# Designing an antibody Fv against a HicB family protein

The target was a bacterial HicB family protein.

Target sequence: MMRYRGYEARVEPDPRAGILHGEVVGIRDVITFQAESADQIEQAFHDSVDYYLGFCRRRGEHPETPGQ

Starting Fv, numbered sequentially along each chain: VH: QVQLVQSGAEVKKPGASVKVSCKASGYTFTLIYMHWVRQAPGQGLEWMGTINPHFGDANYAQKFQGRVSMTRDTSTSTVYMELSSLRYEDTAVYYCARNLPLQVSSFILLHPGALDYWGQGTLVTVSS VL: QSVLTQPASVSGSPGQSITISCTGTSSDVRILNRLSWYQQHPGKAPKLMIYEVNERSSGVSSRFSGSKSGNTASLTISGLQAEDEADYYCFSSPGRNVYVFGGGTKLTVL

Here is the predicted structure of the unmutated complex.
Amino acid sequence: MMRYRGYEARVEPDPRAGILHGEVVGIRDVITFQAESADQIEQAFHDSVDYYLGFCRRRGEHPETPGQ
Amino acid sequence: QVQLVQSGAEVKKPGASVKVSCKASGYTFTLIYMHWVRQAPGQGLEWMGTINPHFGDANYAQKFQGRVSMTRDTSTSTVYMELSSLRYEDTAVYYCARNLPLQVSSFILLHPGALDYWGQGTLVTVSS
Amino acid sequence: QSVLTQPASVSGSPGQSITISCTGTSSDVRILNRLSWYQQHPGKAPKLMIYEVNERSSGVSSRFSGSKSGNTASLTISGLQAEDEADYYCFSSPGRNVYVFGGGTKLTVL
């Protein structure tokens, strides 16, 4: 599993498309991402967590953390 | 354009099983969670469960745990809902519906509880 | 678990504003953060009207608006029209991988 800023993502190949599929785990919102390489999928994960935290801040919400 | 097309109406006897299909088109099937919702005649909407179409894992409403199975076939972009041990009160219209996606750069955020496209519904009638 | 409670019916006259409430438990107000509203006419699939409490779905009239206060979300319809007569449902997630509809509200336009 990838980890970034206290969040985790599961990633595996998408056999139909020959690309990588990822998903952030452990929160109510669902964040999915795809990329062609390990570097690109890791960047997509980091971008998604940064966006999620900013989204919560703009709405005045406390971000959900895994295990809460 | 997004489209969800469901299988046709079914008539079943009590104790039987029914399997309803929902074929998705017009978007990347594996990125968007699919939900199943039913509505008995004259009643409100009832959430049954959701499936992650990429990983295939599903989560069911407690009421249906043990009787419902949600699966998918990524090669045909189709999800399935199977309800077993049917009772008269399972007579309902069964809908598939997808999560509203927000495309942000290289990822998608799905808003939990936002269902933007719905199938046409499948009437399942349980009668003797 | 949290339950979403709606009034069974509301009514209004053409041109009026009406509000439909959806009340959750006070123990976890986060249930309301992603609450959505659906309109359903007889014999048709539900239509997403509002998501994330106050965001209008594409193509939905600005006469529809959403808000929340405390543990209650509200759908407000201004300039009430005959075609607004329908059933309305709120929907949200009380926990991870769990979802629930409110009981529904029949809107009658008199």

All structures and binding effects described here were predicted by computation, not measured.

## CDR-H1, CDR-H3 and the light-chain loops

The first variant, VH Leu31Met in CDR-H1, ranked level with the starting design, which remained the current lead. Leucine had rested against target His21 and Gln34. Methionine lay along target Thr32, Phe33 and Gln34, with a backbone-mediated hydrogen bond to Thr32, apparently an even exchange.

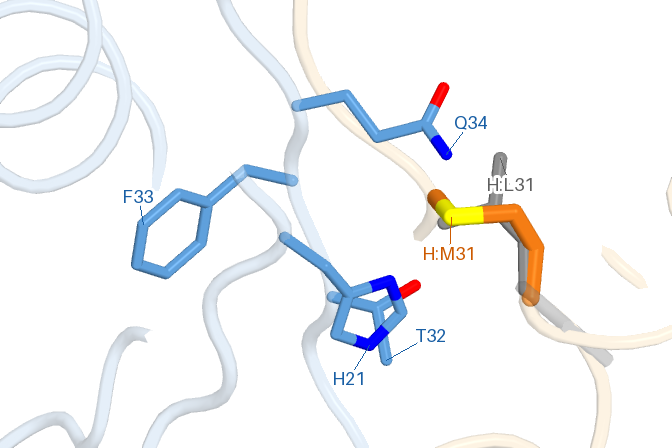
VH Leu31Met beside target His21, Thr32, Phe33 and Gln34, with the old side chain gray, the new one orange and target residues blue. Each close-up shows one of several predicted models, with close polar atoms joined by dashes; some don't hold up in repeat predictions, and the text doesn't count them.

Combining VH Leu109Pro in CDR-H3 with VL Arg34Tyr in CDR-L1 gave a variant that ranked far worse. Leu109 had contacted target Ile31, and Arg34 had formed salt bridges with target Asp29 and Glu61, but the new complex could not be modelled reliably. Tyrosine removed a charge, while proline may have distorted a stretch of CDR-H3 that paired with the target's backbone. Their effects could not be separated.

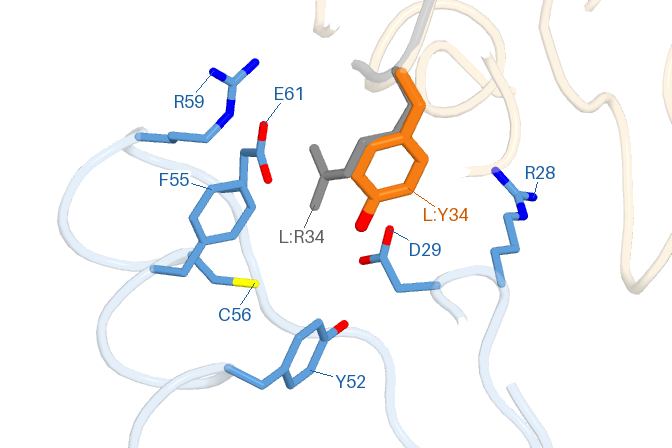
VL Arg34Tyr, laid onto the earlier design's pose, near target Asp29, Phe55, Arg59 and Glu61.

The CDR-L3 mutations VL Pro94Leu and Gly95Trp together left the ranking about the same. Both positions only grazed target Arg28, before and after, so the extra bulk found little to grip. Elsewhere, VL Arg96 gained a salt bridge to target Glu23, and VL Glu52 lost one to target Arg59.

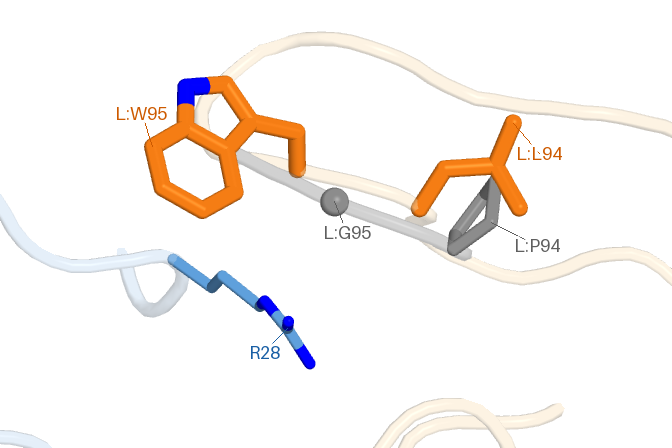
VL Pro94Leu and Gly95Trp with target Arg28.

VL Pro94Lys likewise tied with the current lead. Lysine, like proline, scarcely reached target Arg28, suggesting that this position was too peripheral for its charge to matter.

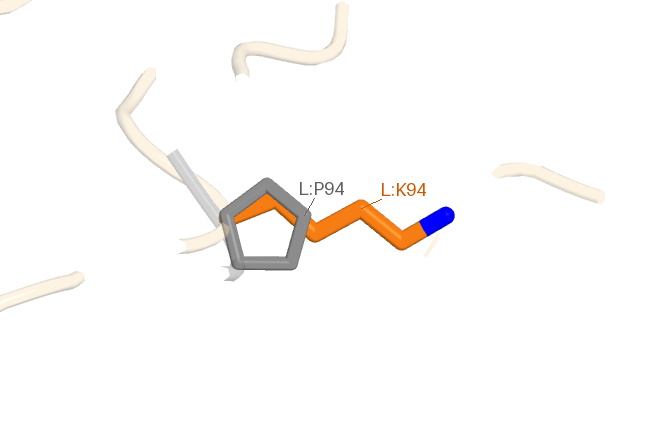
VL Pro94Lys, with no target residue close enough to be drawn.

## CDR-H2 and the target's strands

With VH Asp57Thr in CDR-H2, the ranking hardly moved. Aspartate had formed a salt bridge with target Arg10, whereas threonine made no lasting contact. Water competes for charged groups at a protein surface, which may explain why this pair was dispensable.

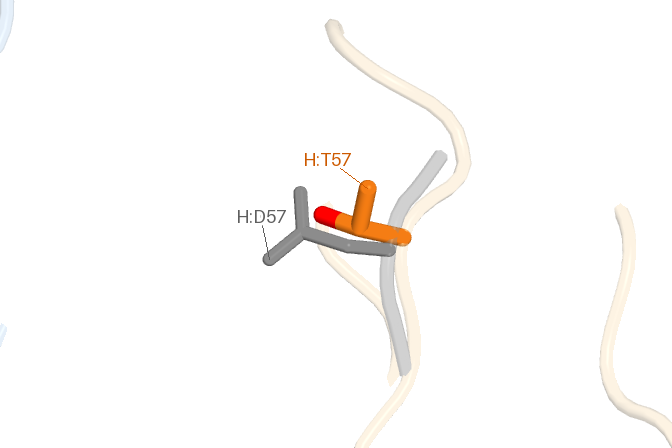
VH Asp57Thr, with the old binder laid onto the new pose and no target residue close enough to be drawn.

## CDR-L1, CDR-L3 and the target's loops

VL Asn33Tyr in CDR-L1 outperformed the starting design in silico and became the current lead. Asparagine had lain against target Glu61. Tyrosine kept that contact and added a hydrogen bond to the backbone of target His62, plausibly through its longer reach. VL Arg30 also traded an unfavorable charge encounter with target Arg28 for packing that extended to Glu64, and VL Ser93 gained a hydrogen bond to Arg28.

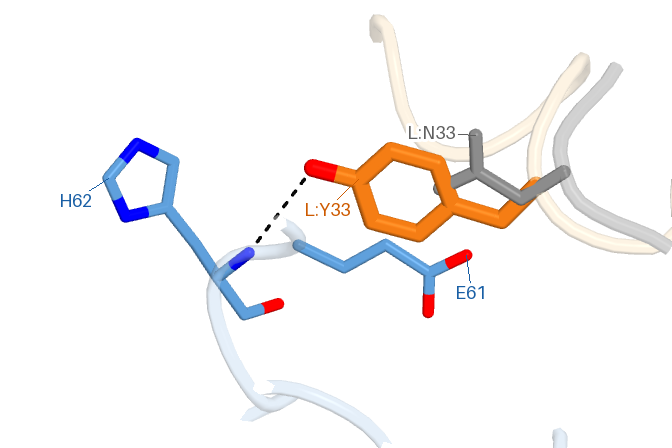
VL Asn33Tyr with target Glu61 and His62.

Next door, VL Arg34Gln ranked worse than this new lead. Arginine had bridged target Asp29 and Glu61 and leaned on Phe55 in the target's helix, despite the nearby positive charge of Arg59. Shorter, neutral glutamine merely brushed Asp29 and Phe55 and could form no salt bridge.

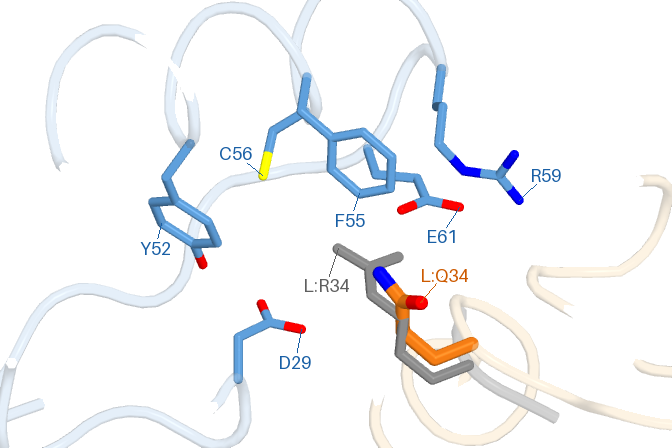
VL Arg34Gln near target Asp29, Phe55, Arg59 and Glu61.

VL Arg34Tyr, now tested alone, underperformed in silico. Tyrosine contacted and hydrogen-bonded to target Asp29 but did not engage Glu61, and the salt bridge from VL Asp28 to target Arg28 disappeared. A neutral hydrogen bond seemed a poor substitute for arginine's charge.

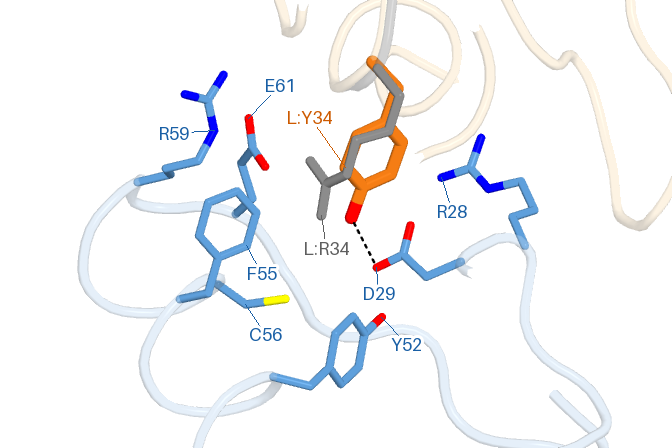
VL Arg34Tyr near target Arg28, Asp29, Phe55 and Glu61.

The VL Arg34His variant also ranked below the current lead. Histidine, short and mostly uncharged at neutral pH, made only glancing contact with target Asp29 and Glu61. A new salt bridge from VL Lys68 to Glu61 apparently did not compensate.

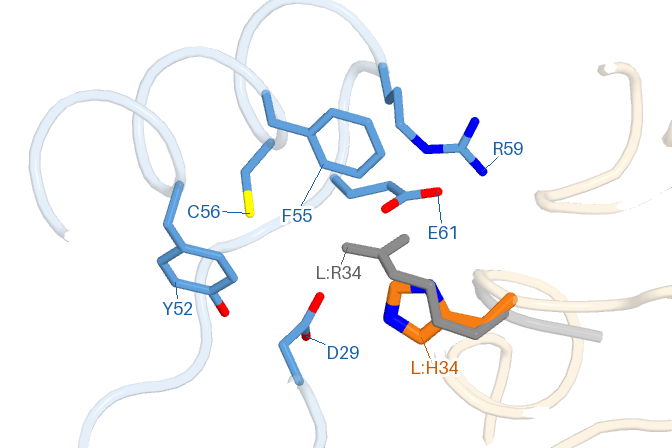
VL Arg34His near target Asp29, Phe55 and Glu61.

Pairing VH Leu110Ile in CDR-H3 with VL Arg96Tyr in CDR-L3 produced a comparable ranking. Leu110 had packed against target Val30 and paired with its backbone; isoleucine instead met target Ile31 and Tyr51. Tyr96 preserved arginine's contacts with target Gly26 and Ile27 but lost its salt bridge to Glu64 and its hydrogen bond to Thr65. Either both mutations were tolerated or their effects cancelled.

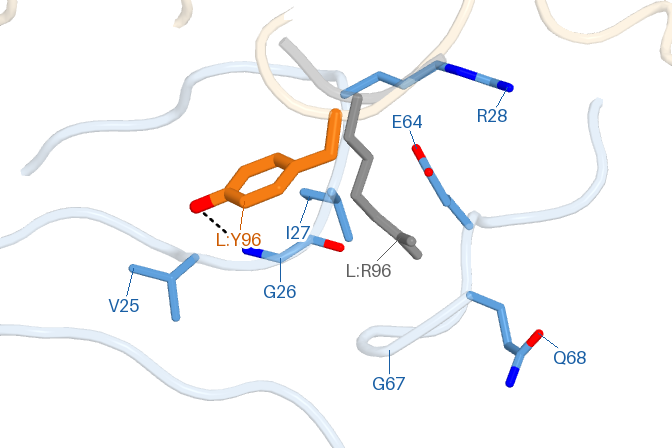
VL Arg96Tyr near target Gly26, Ile27, Arg28 and Glu64.

VL Arg34Asn ranked worse than the current lead. Asparagine made none of arginine's contacts and only skimmed target Arg28, while VL Glu52 ended up near the like-charged target Glu61. Every replacement tried at VL position 34 had given up both salt bridges, suggesting that the site needed a long, positive side chain.

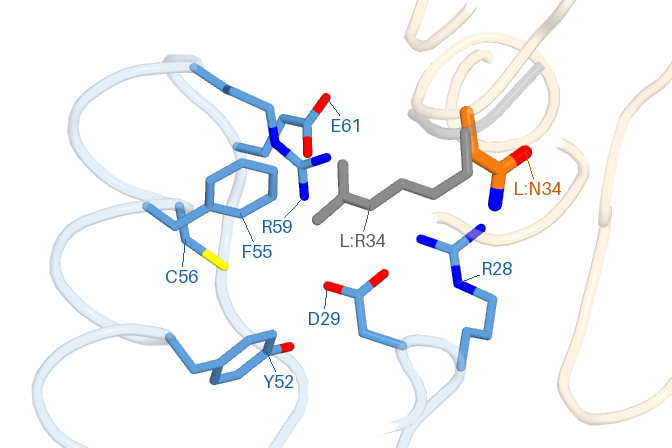
VL Arg34Asn near target Arg28, Asp29, Phe55 and Glu61.

VL Arg96Leu performed on a par with the current lead in silico. Leucine still lay against target Gly26 and Ile27, although arginine's hydrogen bonds and its salt bridge to Glu64 were gone. Unlike the charge at VL position 34, this one appeared expendable.

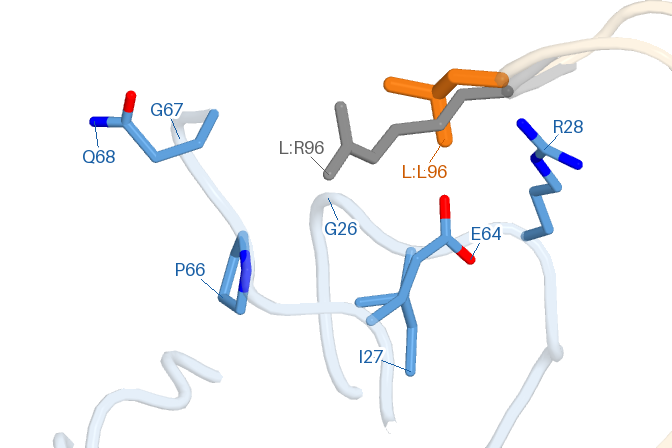
VL Arg96Leu near target Gly26, Ile27 and Glu64.

## CDR-H1, CDR-H3 and the target's helices

VH Ile32Gln in CDR-H1 ranked better and was carried forward into the current lead. Neither side chain touched the target consistently, so direct contacts did not explain the gain. VH His111 now met target Thr32, and VL Arg96 switched its salt bridge from target Glu64 to Glu23, hinting at an indirect effect on loop placement.

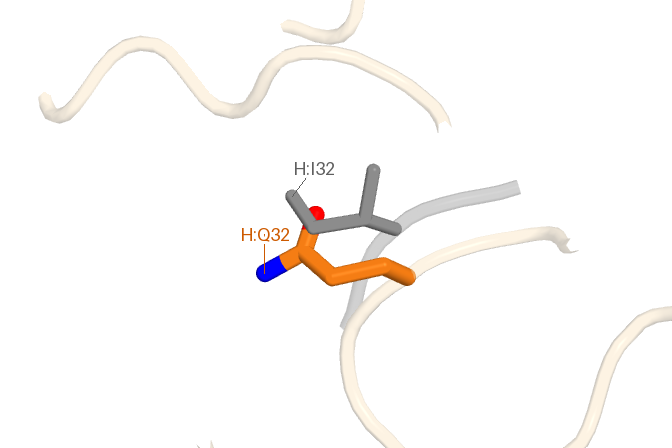
VH Ile32Gln, with no target residue close enough to be drawn.

In CDR-H3, VH Pro112Phe underperformed the updated lead in silico. Proline had no persistent contact in that design, while phenylalanine reached target Phe55. However, VH Thr30 lost a hydrogen bond to target Asp14, and packing was lost between VH Tyr33 and target Glu23 and between VL Arg34 and target Asp29. Proline's rigidity may have helped position the loop.

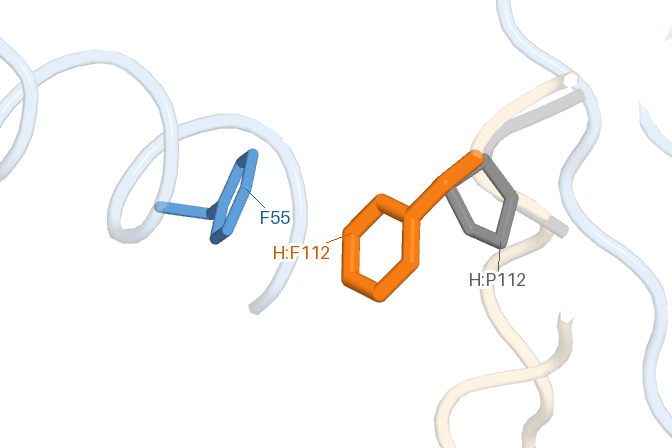
VH Pro112Phe with target Phe55.

The CDR-H3 mutations VH Phe107Tyr and Leu110Phe together outperformed the current lead in silico, and both were kept. Tyr107 retained phenylalanine's backbone pairing with target Gln34, while adding contact with Ala44 and Asp47 and a hydrogen bond to Asp47, an interaction suited to its hydroxyl group. Leu110 had by now settled against target Phe55; the larger Phe110 spanned Asp29, Ile31, Tyr51 and Phe55, a mostly hydrophobic patch suited to an aromatic ring. Neither mutation was tested alone, so the credit belonged to the pair.

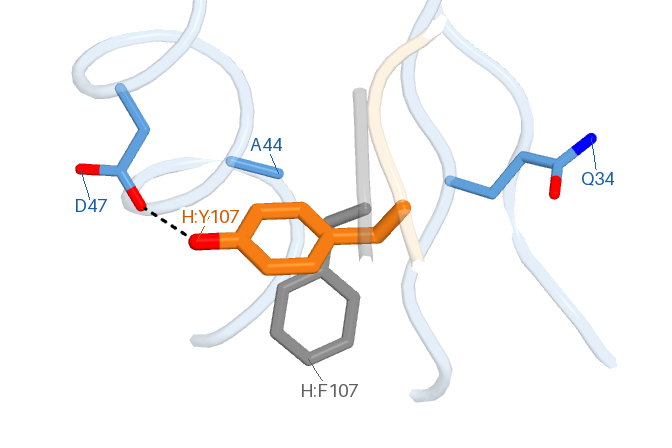
VH Phe107Tyr with target Gln34, Ala44 and Asp47.

## CDR-L3 and CDR-H2

VL Pro94Asn ranked about the same as the current lead. Asparagine remained at the fringe of target Arg28, as proline, leucine and lysine had. VL Tyr33 lost its hydrogen bond to target His62 and VH His54 gained contact with target Glu12, with no evident net effect.

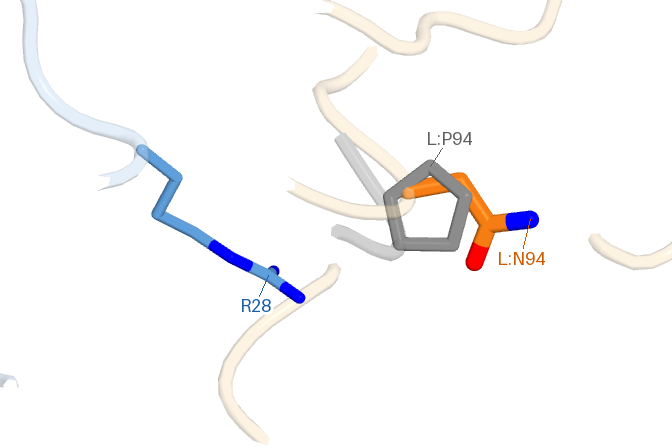
VL Pro94Asn with target Arg28.

VH Asn52Gly in CDR-H2 also left the ranking essentially unchanged. Removing the side chain abolished a hydrogen bond to target Glu23, but VH Phe55 came into contact with that glutamate, perhaps offsetting the loss.

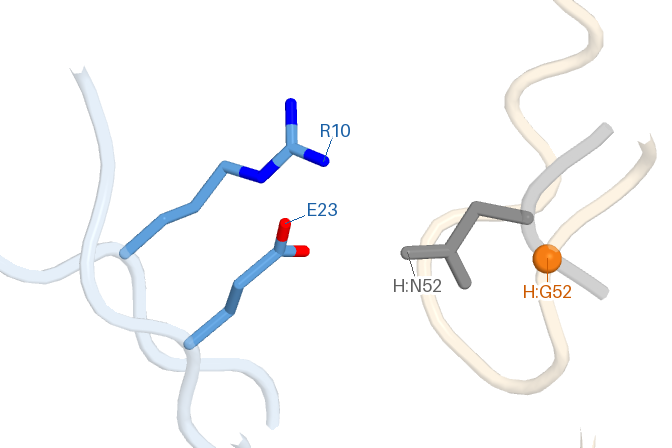
VH Asn52Gly near target Arg10 and Glu23.

## The whole interface

The best design carried VH Ile32Gln, Phe107Tyr and Leu110Phe together with VL Asn33Tyr. It ranked far better than the starting Fv, and its interface was predicted with confidence.

Final Fv: VH: QVQLVQSGAEVKKPGASVKVSCKASGYTFTLQYMHWVRQAPGQGLEWMGTINPHFGDANYAQKFQGRVSMTRDTSTSTVYMELSSLRYEDTAVYYCARNLPLQVSSYILFHPGALDYWGQGTLVTVSS VL: QSVLTQPASVSGSPGQSITISCTGTSSDVRILYRLSWYQQHPGKAPKLMIYEVNERSSGVSSRFSGSKSGNTASLTISGLQAEDEADYYCFSSPGRNVYVFGGGTKLTVL

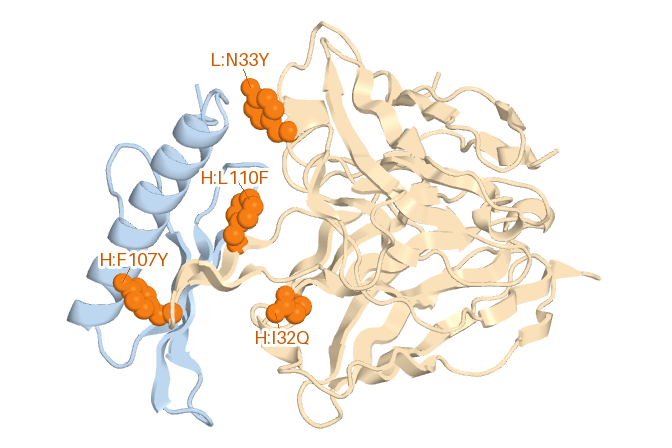
The final complex, with the target pale blue, the binder pale orange and side chains that differ from the start as orange spheres.

The predictions favored a CDR-H3 whose backbone, at VH positions 107, 109 and 111, paired with the target strand at Gln34, Thr32 and Val30. As a pair, its preferred side chains were VH Tyr107, hydrogen-bonded to target Asp47, and VH Phe110, covering target Ile31, Tyr51 and Phe55. Glutamine was favored over isoleucine at VH position 32, for no clear structural reason.

In the light chain, the predictions favored a long, positive side chain at VL Arg34 to bridge target Asp29 and Glu61, with VL Tyr33 reaching along the loop at Glu61 and His62. VH positions 31, 52 and 57 and VL positions 94 to 96 tolerated the changes tried.

The predictions argued against neutral replacements for VL Arg34, against exchanging VH Pro112 for bulky phenylalanine, and most strongly against combining VH Leu109Pro with VL Arg34Tyr.